Q: The target is the ATP-dependent protease subunit HslV.

Target sequence: MTTIVSVRRNGKVVMGGDGQVSLGNTVMKGNAKKVRRLYHGQVLAGFAGATADAFTLFERFEQQLEKHQGHLVRAAVELAKDWRTDRSLSRLEAMLAVANKDASLIITGNGDVVEPEHGLIAMGSGGGFAQAAALALLQHNAELSAREVAETALNIAGSICVFTNQNLTIEELDSAV

Starting binder: SIAKTLKAMLKIAYEKLGDEMKEYAKNPKFLENLEDFFSKFLKKHGEEASIEAFLATFREFYKALKAGDDARARELLQ

In silico complex, binder last:
Amino acid sequence: MTTIVSVRRNGKVVMGGDGQVSLGNTVMKGNAKKVRRLYHGQVLAGFAGATADAFTLFERFEQQLEKHQGHLVRAAVELAKDWRTDRSLSRLEAMLAVANKDASLIITGNGDVVEPEHGLIAMGSGGGFAQAAALALLQHNAELSAREVAETALNIAGSICVFTNQNLTIEELDSAV
Amino acid sequence: SIAKTLKAMLKIAYEKLGDEMKEYAKNPKFLENLEDFFSKFLKKHGEEASIEAFLATFREFYKALKAGDDARARELLQ
């Protein structure tokens, strides 16, 4: 898997991901964009899993966002239902991170829609290291911006995780919370 | 301080990841990459004087990870 981080702080929500795509122990790509803007740029989405699965889930989530006029939670719940019950999706082993100005969510193929504590998402193969870094920085360094926390957490994960590089894609929105 | 934050990060990672962290430590670039990162990050935040002491502690922690010495690893992060 990959490393995806999202951080909320000081009126911003940031989502970032590394660029590495691996097939087993072979690096297939180093500059993949694992974080995207959806719904007219108002929603950030990050994907951990096989790249082909990303396009399918991205497309389905965009459809749910349009159907529900950008209501993040409702779109996420509907995607989770489709993911669990649709045979073309039910076998995907992936996680989708999504965020807008109001909320940050993790969506799984088990029907889970999870709102993480403190608006902190850290997922994928380097997610444990990224979470540890982000938690420590958020707790001890009030002076760092959401972007600085996310970037630092991803760089630490890239220093440690063989499935994570340091070729980052980072996207940012204003946060209402 | 940044040095204190980086130690807290290592403690959280060790507690959360456990044996997975030991598997990552088998990569010879684990030590080199983290030392480089820690040095640059401490310098960037004006804590150059802490680099030598922090890296000395980190190297001892790395040795404990490789040896599977959990008691020593925890002690070094206190």

A: Every structure and binding outcome here is a computer prediction, not a measurement.

Q: Binder M21, in helix 1, rests against target F129. Could M21Y boost binding?

A: No, it likely reduces binding sharply. The variant has no reliable modelled pose, so its contacts are unknown. The rigid ring may be too bulky here.

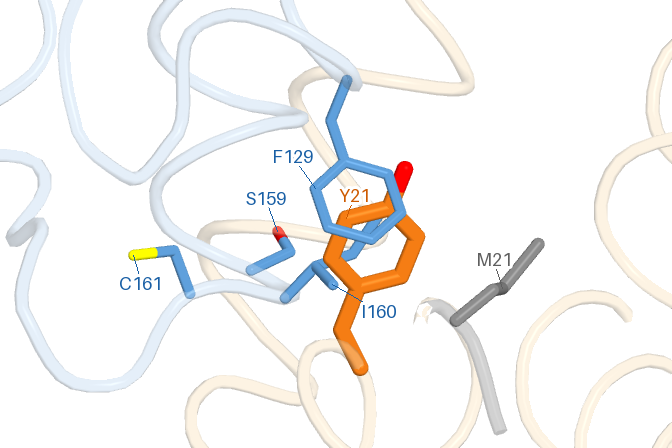
M21Y overlaid on the earlier design's pose, with the old side chain gray, the new one orange, and target F129, S159, I160 and C161 blue. Here and below, any dashes link polar atoms that lie close in one sampled model; some don't hold up in repeat predictions, and the text doesn't count them.

Q: If we introduce M21L at that same contact with target F129, should we expect improvement?

A: Yes, improvement is expected, and this variant becomes the reference. Leucine still meets F129, while binder M9 gains target F129, binder Y24 gains target G126, and binder N27 hydrogen-bonds to the backbone of target I160. A compact, less flexible side chain may help the neighbors settle.

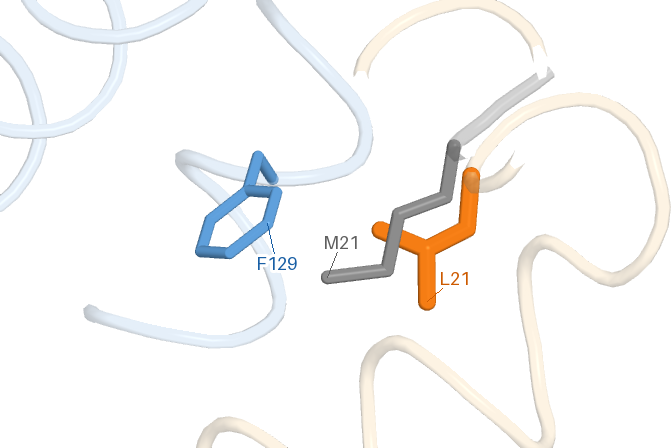
M21L beside target F129.

Q: In helix 1, binder Y24 touches target G126, F129 and I160 and hydrogen-bonds to the S125 backbone. Does Y24E leave binding intact?

A: No, it severely impairs predicted binding. Glutamate holds no lasting contact, and binder M9, N27 and F41 also lose interactions. A charged group probably suits this largely nonpolar patch poorly.

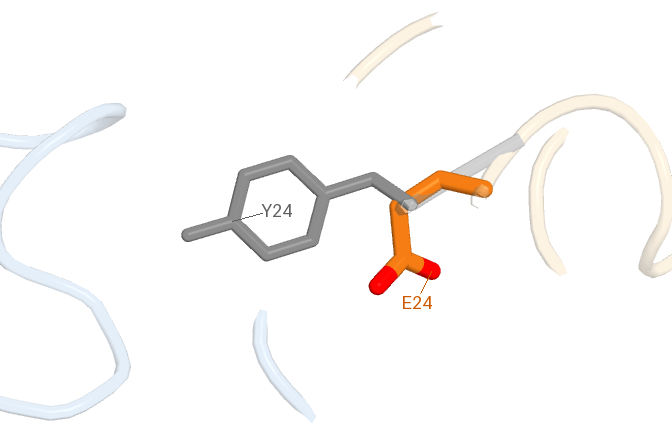
Y24E, with the old binder overlaid on the new pose.

Q: Binder E20, in helix 1, has no stable target contact. Describe the change in predicted affinity from E20Q.

A: Predicted affinity holds steady. Glutamine also stays clear of the target, which may explain why the charge matters little.

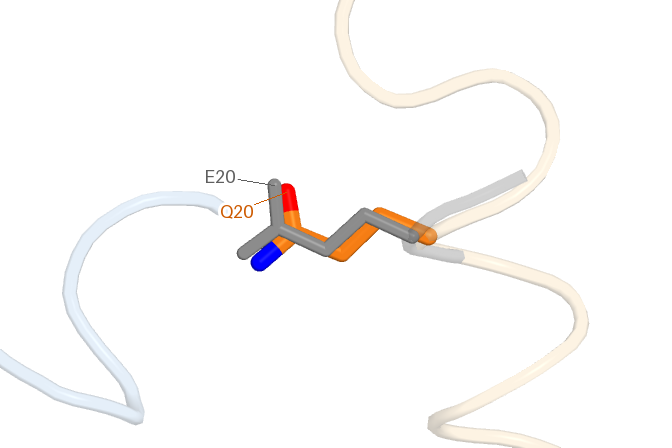
E20Q, with no target residue near enough to draw.

Q: Binder M9, in helix 1, sits against target F129, A132, A133 and I156. Would M9Y make the binder better?

A: Probably not; it looks worse. Tyrosine keeps all but F129, and binder Y24 and N27 lose their hydrogen bonds to the target backbone. The ring may nudge the helix out of place.

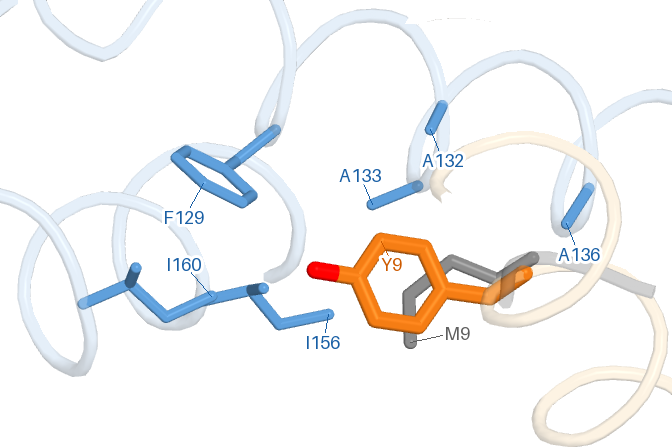
M9Y among target F129, A132, A133, A136, I156 and I160.

Q: Binder L34, in helix 2, contacts target I160. Could L34Y strengthen binding?

A: No, it likely weakens binding greatly. Tyrosine keeps I160 and reaches target F129, but binder F30 loses its contact with F129 and binder N27 loses its hydrogen bond. The larger side chain may crowd its neighbors.

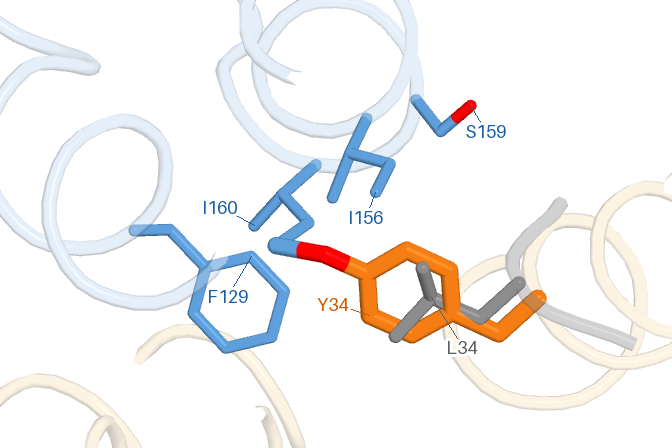
L34Y with target F129, I156, S159 and I160.

Q: Binder I2, early in helix 1, only grazes target N141. If we introduce I2V, should we expect improvement?

A: No, expect no meaningful change. Valine brushes N141 just as lightly. Some contacts shift elsewhere, but this position seems too peripheral for a small trim to matter.

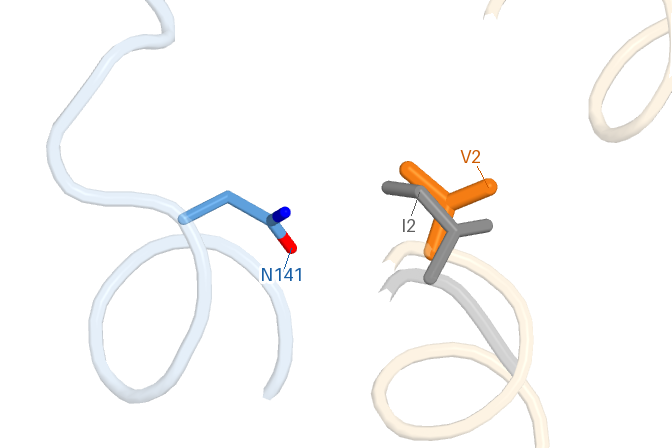
I2V near target N141.

Q: Binder A13, in helix 1, scarcely reaches target F129 and A132. Does A13W leave binding intact?

A: No, predicted binding suffers badly. Tryptophan contacts target F129, A132, I156 and I160 and hydrogen-bonds to the F129 backbone. However, binder M9 loses target F129 and A132, and binder I12 loses target L135. The broad, rigid ring may act as a wedge.

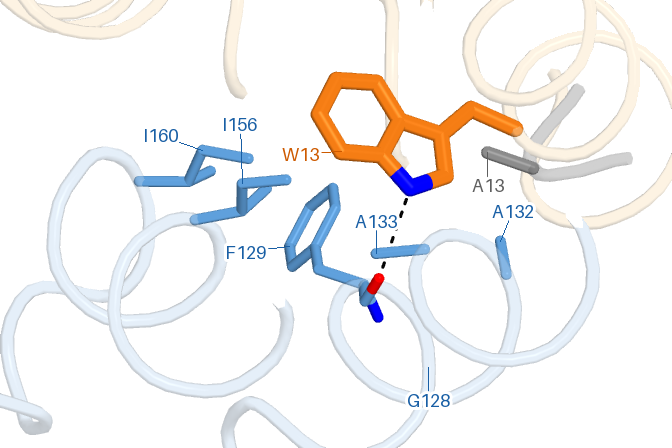
A13W among target G128, F129, A132, A133, I156 and I160.

Q: Binder A8, in helix 1, skims target A136 and H140. How does predicted affinity respond to A8I?

A: It stays level. Isoleucine rests against H140, but elsewhere binder Y24 loses target G126 and binder N27 loses its hydrogen bond. Gains and losses may cancel.

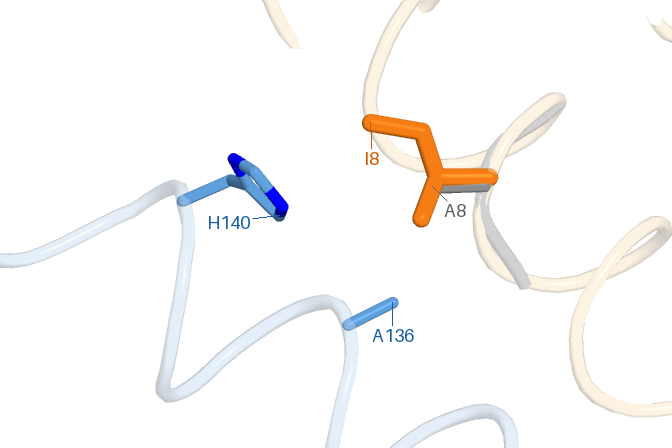
A8I beside target A136 and H140.

Q: Back at binder A13, with its faint contact to target F129 and A132, would A13M make the binder better?

A: Probably, yes, and the reference now carries M21L+A13M. Methionine lies against target F129, A132 and I160. Binder Y24 gains target C161 and V162, and binder L34 gains target S159, though some interactions go, including Y24's hydrogen bond. A flexible nonpolar chain plausibly fills space that alanine leaves empty and tryptophan overfills.

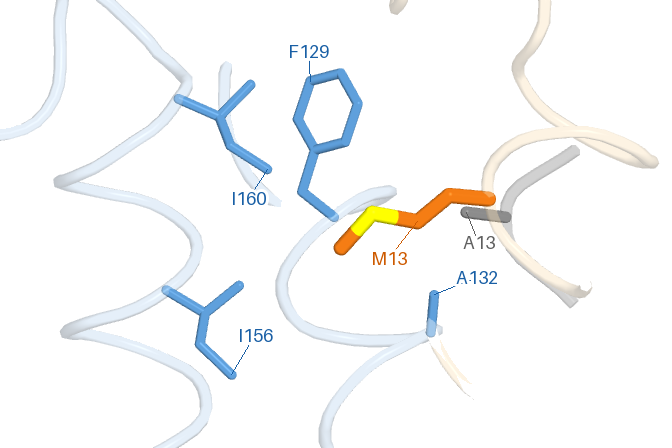
A13M among target F129, A132, I156 and I160.

Q: Binder I12, in helix 1, touches target A132. Could I12L boost binding?

A: No, binding likely stays level. Leucine keeps A132 and adds target L135, but these similarly sized nonpolar residues seem to serve equally well.

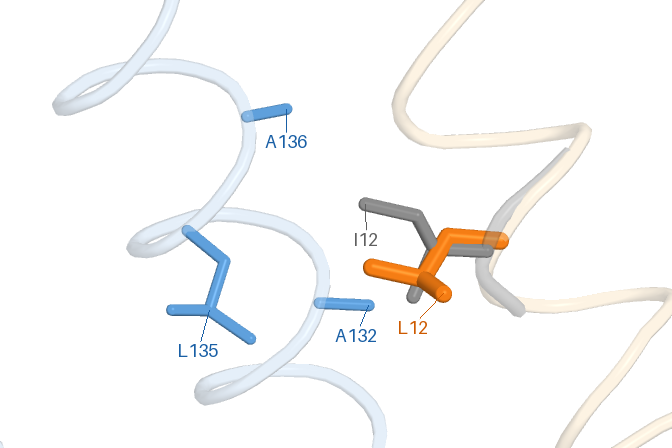
I12L with target A132, L135 and A136.

Q: Binder F30, in helix 2, leans on target I160. Should we expect improvement from F30G?

A: No, expect a steep decline. Glycine makes no lasting contact, binder L21 and Y24 both lose target F129, and Y24 also loses target C161. The ring probably braces this cluster, and glycine may loosen the helix too.

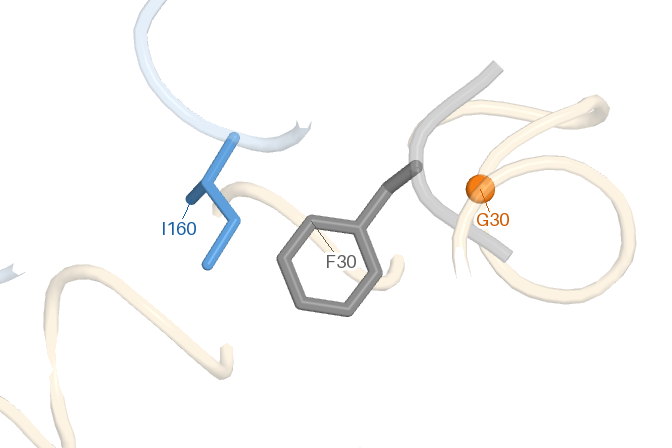
F30G near target I160.

Q: Binder Y24 now contacts target F129, I160, C161 and V162. Does Y24M leave binding intact?

A: Yes, predicted binding is essentially untouched. Methionine meets the same residues. Together with the glutamate variant, this suggests that nonpolar bulk matters more here than the ring or its hydroxyl. The reference keeps tyrosine.

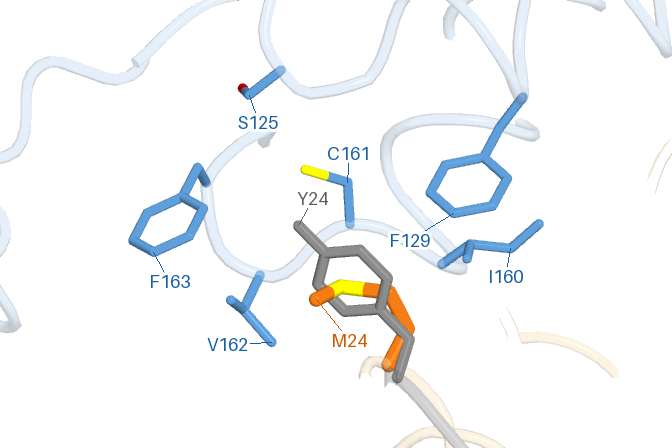
Y24M with target S125, F129, I160, C161, V162 and F163.

Q: Binder N27, in the loop between helices 1 and 2, touches target V162. Describe the change in predicted affinity from N27Q.

A: Predicted affinity holds steady. Glutamine keeps that contact, so the loop apparently accommodates the longer amide.

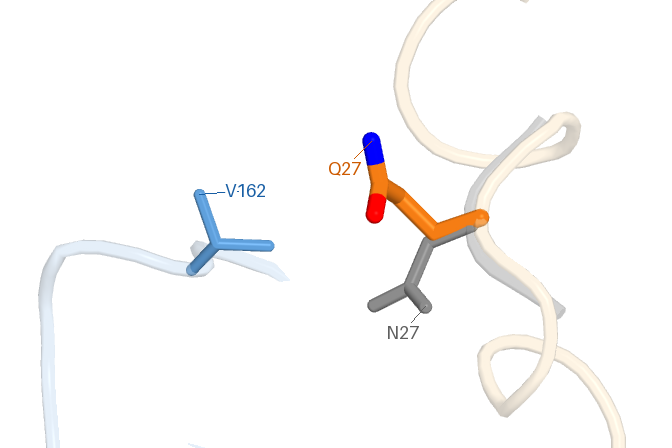
N27Q beside target V162.

Q: Binder F41, in helix 2, sits against target L137 and T152. Would F41Q make the binder better?

A: Probably not; it looks worse. Glutamine loses L137 and only brushes T152. Binder M13 and L34 gain target I156, and binder N33 hydrogen-bonds to the backbone of target S159, but these apparently cannot replace the ring's nonpolar coverage.

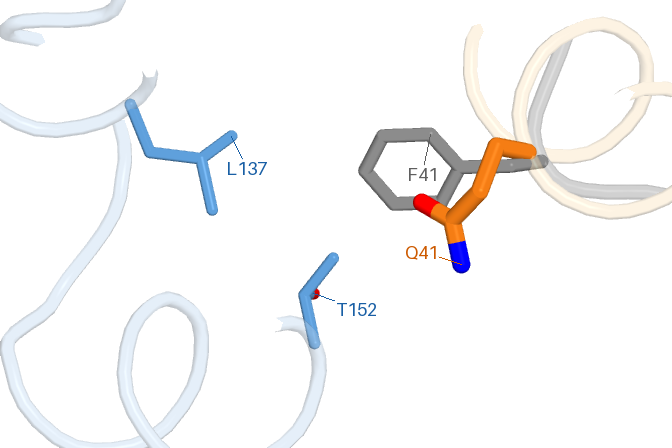
F41Q with target L137 and T152.

Q: Binder T5, in helix 1, contacts target A136, L137, H140 and N141, with a hydrogen bond to N141. Could T5S boost binding?

A: No, binding likely stays about the same. Serine keeps only L137 and the hydrogen bond, while binder K4 picks up target H140. The retained hydroxyl may be what counts.

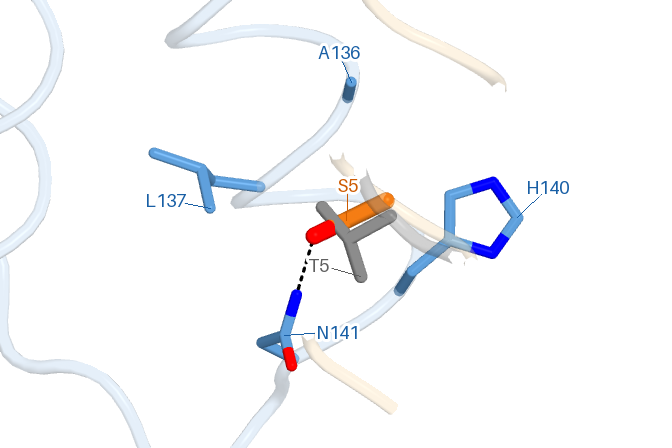
T5S among target A136, L137, H140 and N141.

Q: Which design comes out best overall?

A: M21L+A13M, which is predicted to be far better than the start and has a confidently modelled interface.

Final sequence: SIAKTLKAMLKIMYEKLGDELKEYAKNPKFLENLEDFFSKFLKKHGEEASIEAFLATFREFYKALKAGDDARARELLQ

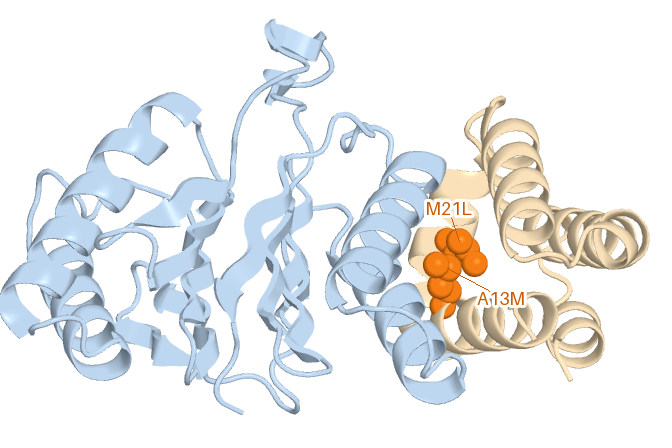
The final complex, with the target pale blue, the binder pale orange, and the M21L+A13M side chains as orange spheres.

Q: What does this target want from a binder?

A: The predictions favor a closely fitted nonpolar face over target F129, A132, I156 and I160. On binder helix 1, that means methionine at 9 and 13, leucine at 21, and tyrosine or methionine at 24. On helix 2, they favor keeping binder F30 and L34 against target I160, and binder F41 against target L137 and T152. A small hydroxyl side chain at binder position 5 suits target N141, and the modest edits at binder positions 2, 8, 12, 20 and 27 make little difference.

The predictions disfavor large rings at binder positions 9, 13, 21 and 34, even when they add contacts, as well as a negative charge at 24, glycine at 30 and a polar amide at 41.